Designing a nanobody against a KH domain-containing protein

An arginine projects from a strand at the heart of this binding site, offering a long side chain to pack against, a charged tip and a backbone open to hydrogen bonding. It belongs to the target, a KH domain-containing protein from Gloeobacterales. All structures and binding effects described here are computed, and none is measured.

Target sequence: MVVNPDSVRPDYRQLTIFLVKPLLDSPEQLVVSSETTLGGRRIRLRIAFDGEDKGRVFGRGGRTINAIRALVECAGRAAEQDVNLEVYE

Starting nanobody (VHH): QVQLVESGGGLVQAEGSLRLSCLVSGDVFNILFMGWYRQAPGKQREFVARITAYDATKYADSVRGRFTISKDNSKKTLYLQMGSLQPEDTAVYYCRLVSFRDYWGQGTQVTVSS

A model of the two together, with the target as the first chain:
Amino acid sequence: MVVNPDSVRPDYRQLTIFLVKPLLDSPEQLVVSSETTLGGRRIRLRIAFDGEDKGRVFGRGGRTINAIRALVECAGRAAEQDVNLEVYE
Amino acid sequence: QVQLVESGGGLVQAEGSLRLSCLVSGDVFNILFMGWYRQAPGKQREFVARITAYDATKYADSVRGRFTISKDNSKKTLYLQMGSLQPEDTAVYYCRLVSFRDYWGQGTQVTVSS
């Protein structure tokens, strides 16, 4: 049983950077922003990167970006937050 | 609310220079990047340059070496310094700001005569 009276919410921005940055040829072009709403229960993440890295980030059939999205959303659910990741070009 | 207002366009001779400005009015948080796009008559709007929130820049190949994008956060202004202008640079130039919303200015005309 785990009791956490002073629980620390994940840094979803840094998690997203950690997951995406290794895939990029132009990591300096990566930008991640987050917005918190609904009293902290909803986190919107938006990422942008060099368009020439789109194939690397998405992977075949979008499998890579979908895996990244799932990991971030799963971390959110563990912290009782709804986390959405959106990609912008 | 939030508006982008471009200025600095006009008529210039080939090989001339112009400096475009884009003033951001209103409060915008969590900016991903800002950039410049242009649309010549009868053509699709095309990318010119962008600058990220971390000051990384990228340019279209057609303008690399001739144009410089920059920003001044204290003045809430984005700039495009355009040098060695050619008639092919003639277009309406649009400022873009991307955050959790996508904002566009109304454009400023740049006309380069031979």

Numbering runs sequentially along each chain and follows no antibody scheme. The arginine is target R46. At the start, the binder's CDR1 loop lies over target V31, S33 and A48, CDR2 reaches R13, E28, Q29 and D50, and CDR3 covers the strands around R46. Each candidate is made from, and compared with, the baseline, meaning the best design so far.

What does F29→S do in CDR1?

Result: Predicted binding is much stronger, and this candidate becomes the baseline. Neither the phenylalanine nor the serine keeps a steady contact with the target, so contacts do not explain the gain. Removing the ring may change how the loop settles.

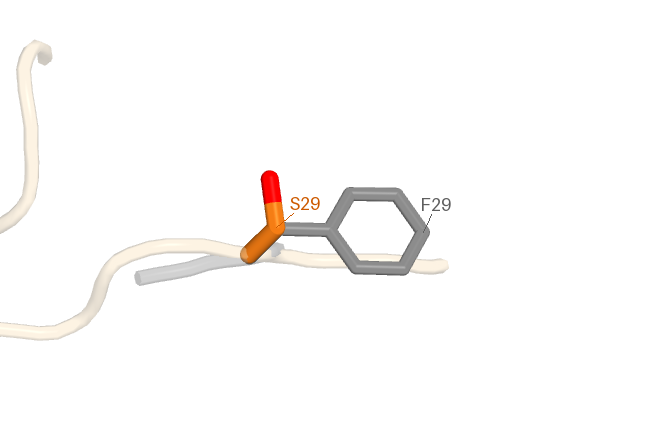
Binder F29→S, with the old side chain gray and the new one orange; target residues, blue in close-ups, are too distant to appear here. In every panel, a dashed line is a polar contact in that particular model; the text counts only contacts that most of the models share.

How does L32→T + F33→I fare in the same loop?

Result: It underperforms badly in silico and is dropped. In the baseline, binder L32 rests against target V31, S33 and R46, while binder F33 meets target A48 and Y88. With smaller, beta-branched replacements, no reliable binding pose emerges. They may cover this patch poorly, though neither can be blamed alone.

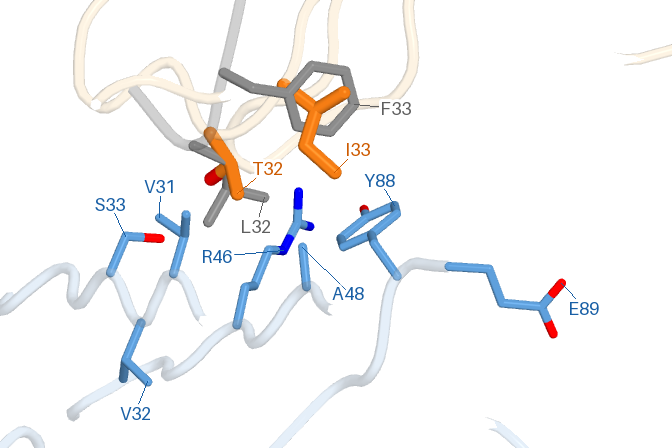
Binder L32→T + F33→I near target V31, S33, R46, A48 and Y88.

What follows from K58→R + R101→D, spanning CDR2 and CDR3?

Result: The pair is predicted to impair binding severely, so the baseline stands. Binder K58 forms a salt bridge with target D50, whereas binder R101 has no lasting partner. The candidate cannot be placed confidently on the target. Arginine preserves the charge at 58 but alters its geometry, and aspartate reverses the charge at 101; either could matter.

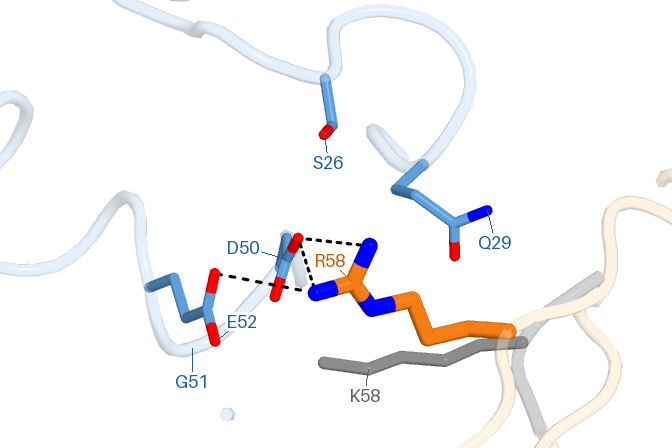
Binder K58→R near target Q29, D50 and E52.

What happens when L32→W puts a large aromatic group in CDR1?

Result: The predicted effect is strongly negative, and leucine stays. Its packing against target V31, S33 and R46 gives way to an uncertain pose. Tryptophan's rigid double ring is probably too bulky for that space.

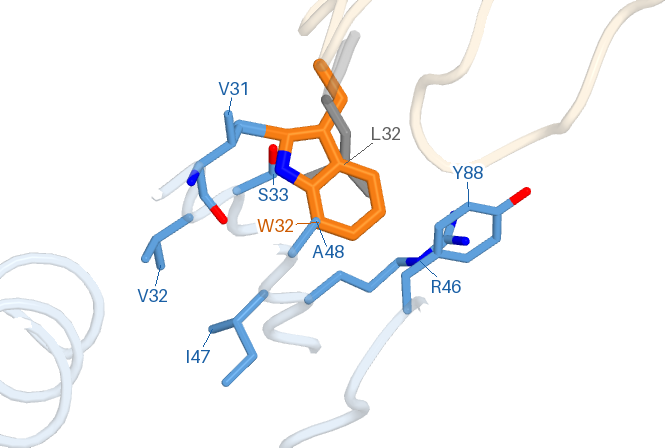
Binder L32→W among target V31, S33, R46, A48 and Y88.

How does the complex respond to A56→R in CDR2?

Result: Predicted binding is far weaker, and the mutation is discarded. Binder A56 sits against target E28 and Q29. An arginine might seem a natural partner for the glutamate, yet it yields no convincing complex, suggesting that close fit matters more here than opposite charge.

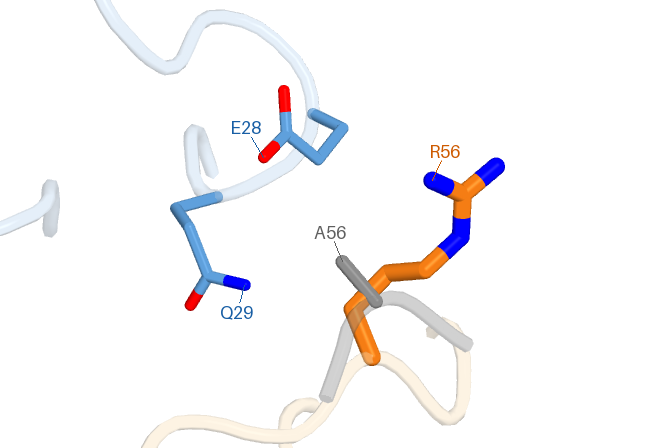
Binder A56→R beside target E28 and Q29.

What about T52→M, also in CDR2?

Result: It is predicted to weaken binding greatly and is not kept. Binder T52 only grazes target Q29 and V31. Methionine could in principle extend that contact, but the pose becomes unreliable, perhaps because a long nonpolar chain does not fit there.

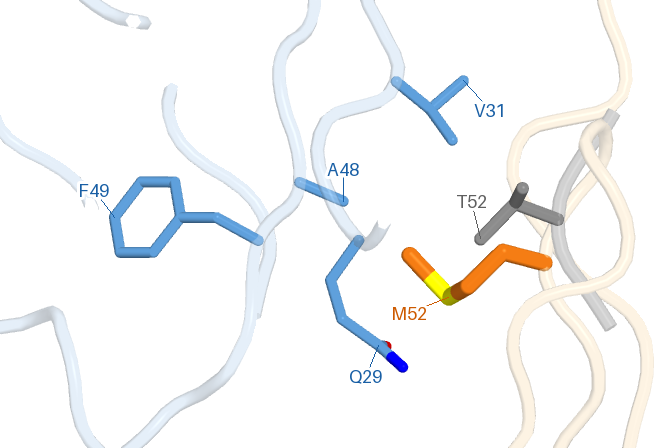
Binder T52→M near target Q29, V31, A48 and F49.

What difference does the added hydroxyl of F33→Y make in CDR1?

Result: The candidate underperforms in silico, so phenylalanine remains. Both rings lie against target A48 and Y88. Elsewhere, hydrogen bonds appear from the binder F100 backbone to target R46 and from binder D102 to target Y88, while binder A56 loses touch with target Q29. These shifts do not clearly explain the decline; partly burying a hydroxyl may carry a cost.

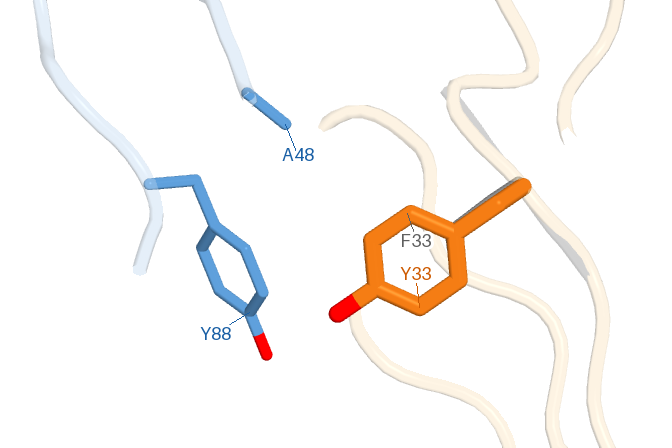
Binder F33→Y beside target A48 and Y88.

How does F100→W, a change of ring in CDR3, compare?

Result: Predicted binding is essentially unchanged, and the baseline keeps phenylalanine. Binder F100 spreads across target S33, S34, E35, R44, L45 and R46. Tryptophan gives up the serines but adds a hydrogen bond to target E35 and a backbone one to R46, while binder L32 gains contact with target Y88. The gains and losses appear to cancel.

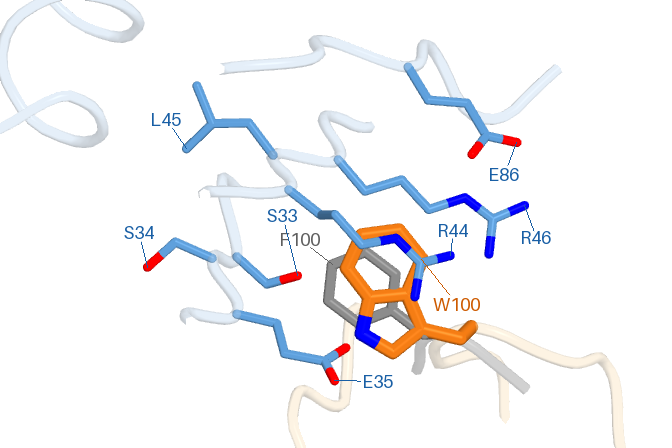
Binder F100→W with target S33, S34, E35, R44, L45 and R46.

What comes of F33→L + F100→S, in CDR1 and CDR3?

Result: Binding is predicted to be much weaker, and both mutations are left behind. The baseline sets binder F33 on target A48 and Y88 and binder F100 across the strands bearing target E35 and R46. Without these rings, no trustworthy pose is found. Lost packing surface is a likely cause, although each mutation's share is unknown.

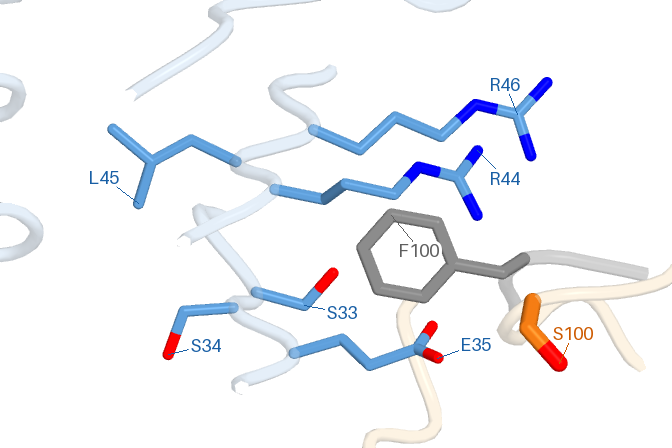
Binder F100→S, laid onto the earlier design's pose, near target S33, E35, R44 and R46.

What does a negative charge, through L32→D, do in CDR1?

Result: It is predicted to impair binding sharply and is rejected. Leucine's contacts with target V31, S33 and R46 are replaced by no dependable arrangement. Despite the nearby arginine, this position seems to call for nonpolar packing, and a carboxylate is costly to strip of water.

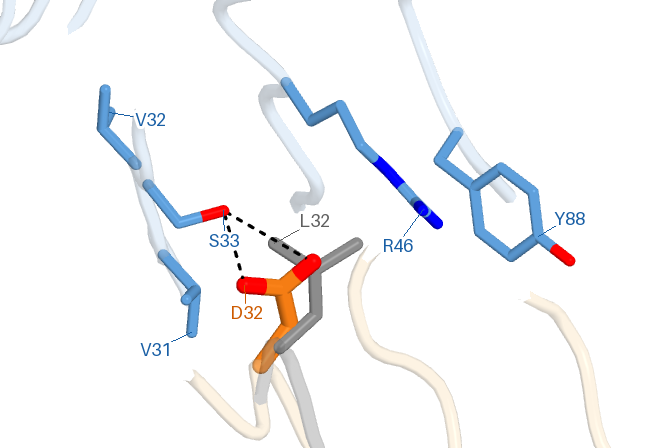
Binder L32→D near target V31, S33, R46 and Y88.

How does T52→D + V98→G, in CDR2 and CDR3, turn out?

Result: The predicted effect is large and negative, leaving the baseline as it is. Binder T52 brushes target Q29 and V31, and binder V98 leans on target Y88; the candidate has no well-defined pose. Aspartate may be repelled by target E28, while glycine removes a side chain and may loosen CDR3. The two effects cannot be separated.

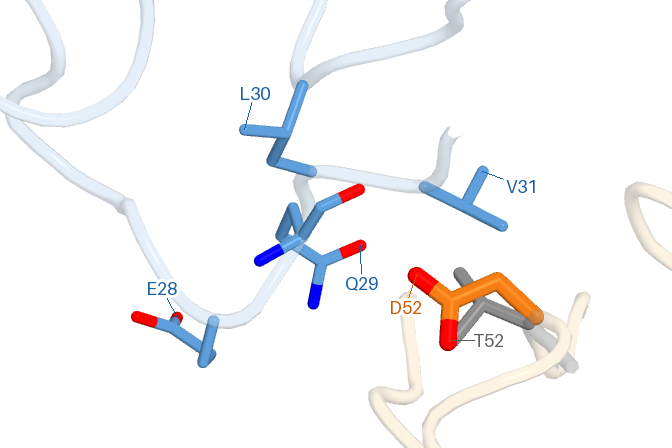
Binder T52→D, laid onto the earlier design's pose, near target E28, Q29, L30 and V31.

And T52→H on its own?

Result: It underperforms by a wide margin in silico and is set aside. Threonine's light touch on target Q29 and V31 gives way to a complex that cannot be modelled with confidence. As with methionine, size may be the difficulty.

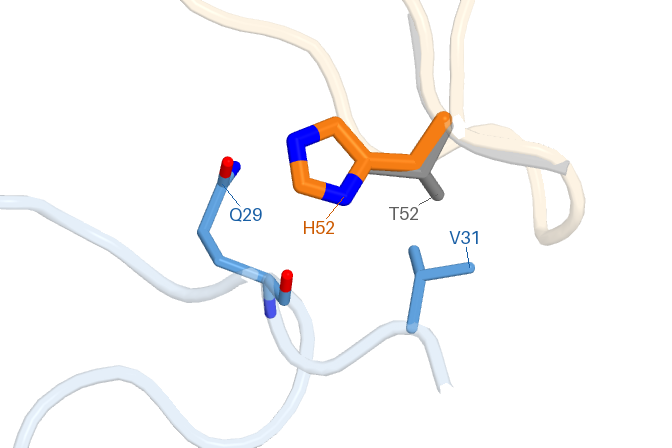
Binder T52→H beside target Q29 and V31.

What is the effect of Y54→A in CDR2?

Result: The mutation is predicted to weaken binding drastically, so tyrosine stays. Binder Y54 covers target L30 and V31 and hydrogen-bonds to target R13 and the backbone of V32. Alanine has neither ring nor hydroxyl, which plausibly explains why no secure pose remains.

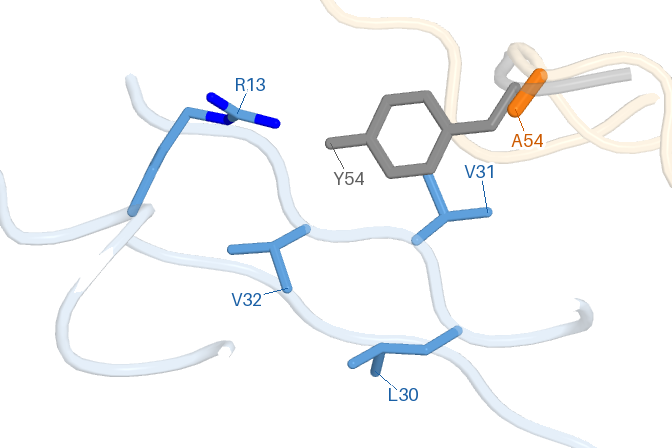
Binder Y54→A near target R13, L30, V31 and V32.

Where does F100→T in CDR3 lead?

Result: Predicted binding is much weaker, and the baseline is retained. Threonine makes a backbone hydrogen bond to target R46 but none of the ring's broad packing. Binder A56 also loses contact with target Q29, and binder R96 its hydrogen bond to target Y88. Since tryptophan is tolerated, a large flat side chain seems to be what counts here.

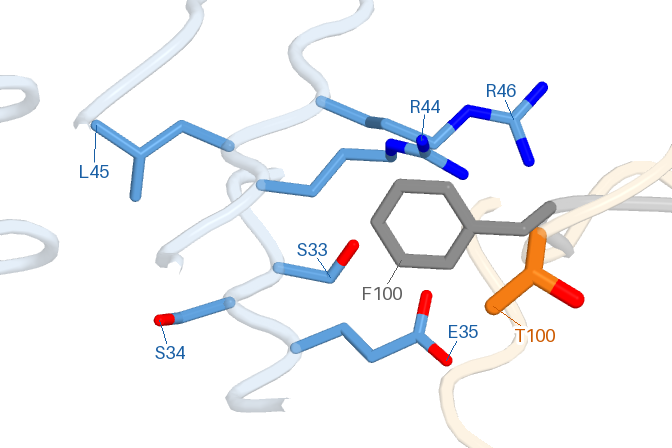
Binder F100→T with target S33, S34, E35, R44, L45 and R46.

What happens with N30→E + T52→N, in CDR1 and CDR2?

Result: The pair is predicted to improve binding and joins F29→S in the baseline. Binder E30 keeps the asparagine's hydrogen bond to the target S34 backbone. It adds a salt bridge with target R13, packing against S33 and S34, and a backbone hydrogen bond to S33. Binder N52 turns threonine's glancing contact into hydrogen bonds with the backbone of target E28 and Q29. In exchange, binder Y54 loses its bond to target R13, and binder F100 its contact with target L45. Both new side chains look well matched to their polar partners, but neither can take sole credit.

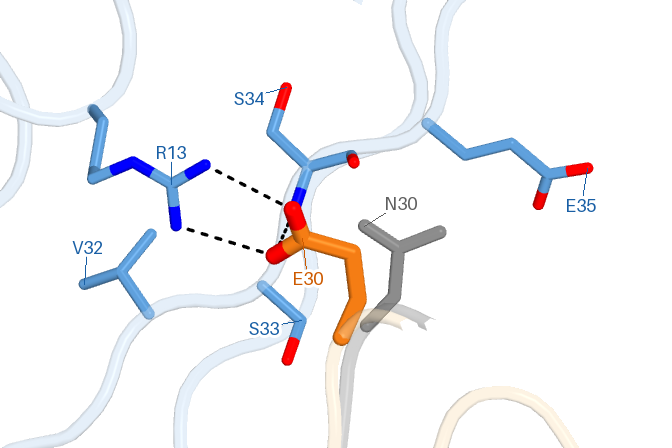
Binder N30→E near target R13, S33 and S34.

How does L32→F + F33→W play out in CDR1?

Result: It underperforms heavily in silico and is not adopted. Both positions keep their partners, and binder F32 also reaches target Y88. Binder N52 gains contact with target V31, and binder F100 a backbone hydrogen bond to target R46. However, binder E30 loses its backbone bond to target S33 and its packing on S34, and binder N52 its bond to the target Q29 backbone. The larger rings may push neighbouring polar groups out of alignment.

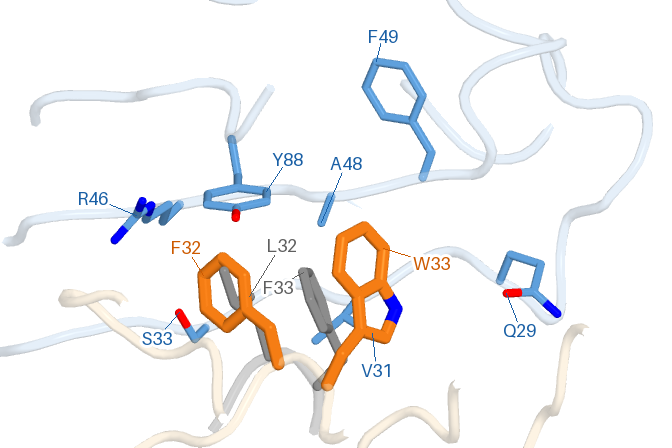
Binder L32→F + F33→W among target V31, S33, R46, A48 and Y88.

What does F33→T do by itself?

Result: The predicted effect is negative, and phenylalanine is kept. The ring touches target A48 and Y88, whereas threonine holds no steady contact, probably because it is too short. Binder N52 also trades its bond to the target Q29 backbone for packing against target V31.

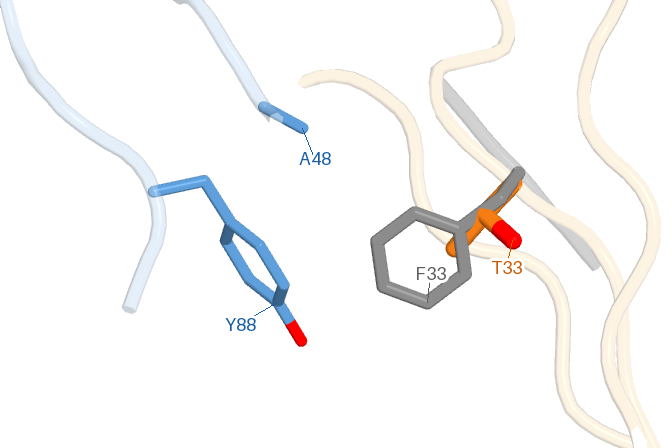
Binder F33→T with target A48 and Y88.

What follows from R96→M in CDR3?

Result: The candidate outperforms the baseline in silico and replaces it. Binder R96 hydrogen-bonds to target Y88, while methionine has no persistent target contact. Binder N52 loses its bond to the target Q29 backbone, but binder D102 gains a salt bridge with target R46. Removing the binder's arginine may free D102 for that pairing, or ease repulsion with target R46.

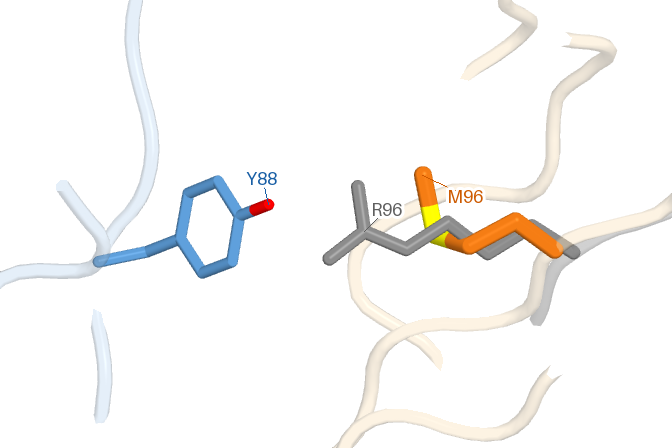
Binder R96→M near target Y88.

The best design overall carries F29→S + N30→E + T52→N + R96→M. Its predicted binding is far stronger than that of the starting nanobody, and its interface is modelled with confidence.

Final sequence: QVQLVESGGGLVQAEGSLRLSCLVSGDVSEILFMGWYRQAPGKQREFVARINAYDATKYADSVRGRFTISKDNSKKTLYLQMGSLQPEDTAVYYCMLVSFRDYWGQGTQVTVSS

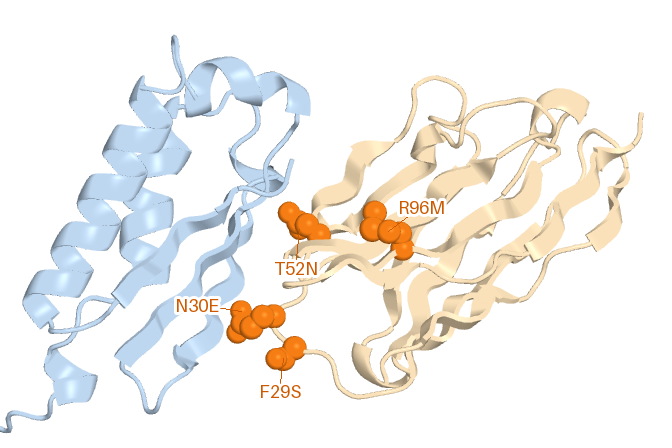
The whole final complex, with the target pale blue, the binder pale orange and the side chains that differ from the start as orange spheres.

What, then, does this target want from a binder?

The predictions favor a nonpolar core fitted to the target's strands. That means leucine at binder 32 against target V31, S33 and R46, phenylalanine at binder 33 against target A48 and Y88, and phenylalanine or tryptophan at binder 100 over target E35 and R44 to R46. Binder Y54 adds cover for target V31.

Around that core, they favor glutamate at binder 30, facing target R13, together with asparagine at binder 52, facing the target E28 backbone. The best model also pairs binder K58 with target D50 and binder D102 with target R46. Serine at binder 29 and methionine at 96 are preferred even without steady target contacts.

The predictions argue against aspartate or extra bulk at binder 32, replacing phenylalanine at 33, methionine or histidine at 52, arginine at 56, and small side chains at 54 or 100. An opposite charge nearby on the target is not reason enough to give up a close nonpolar fit.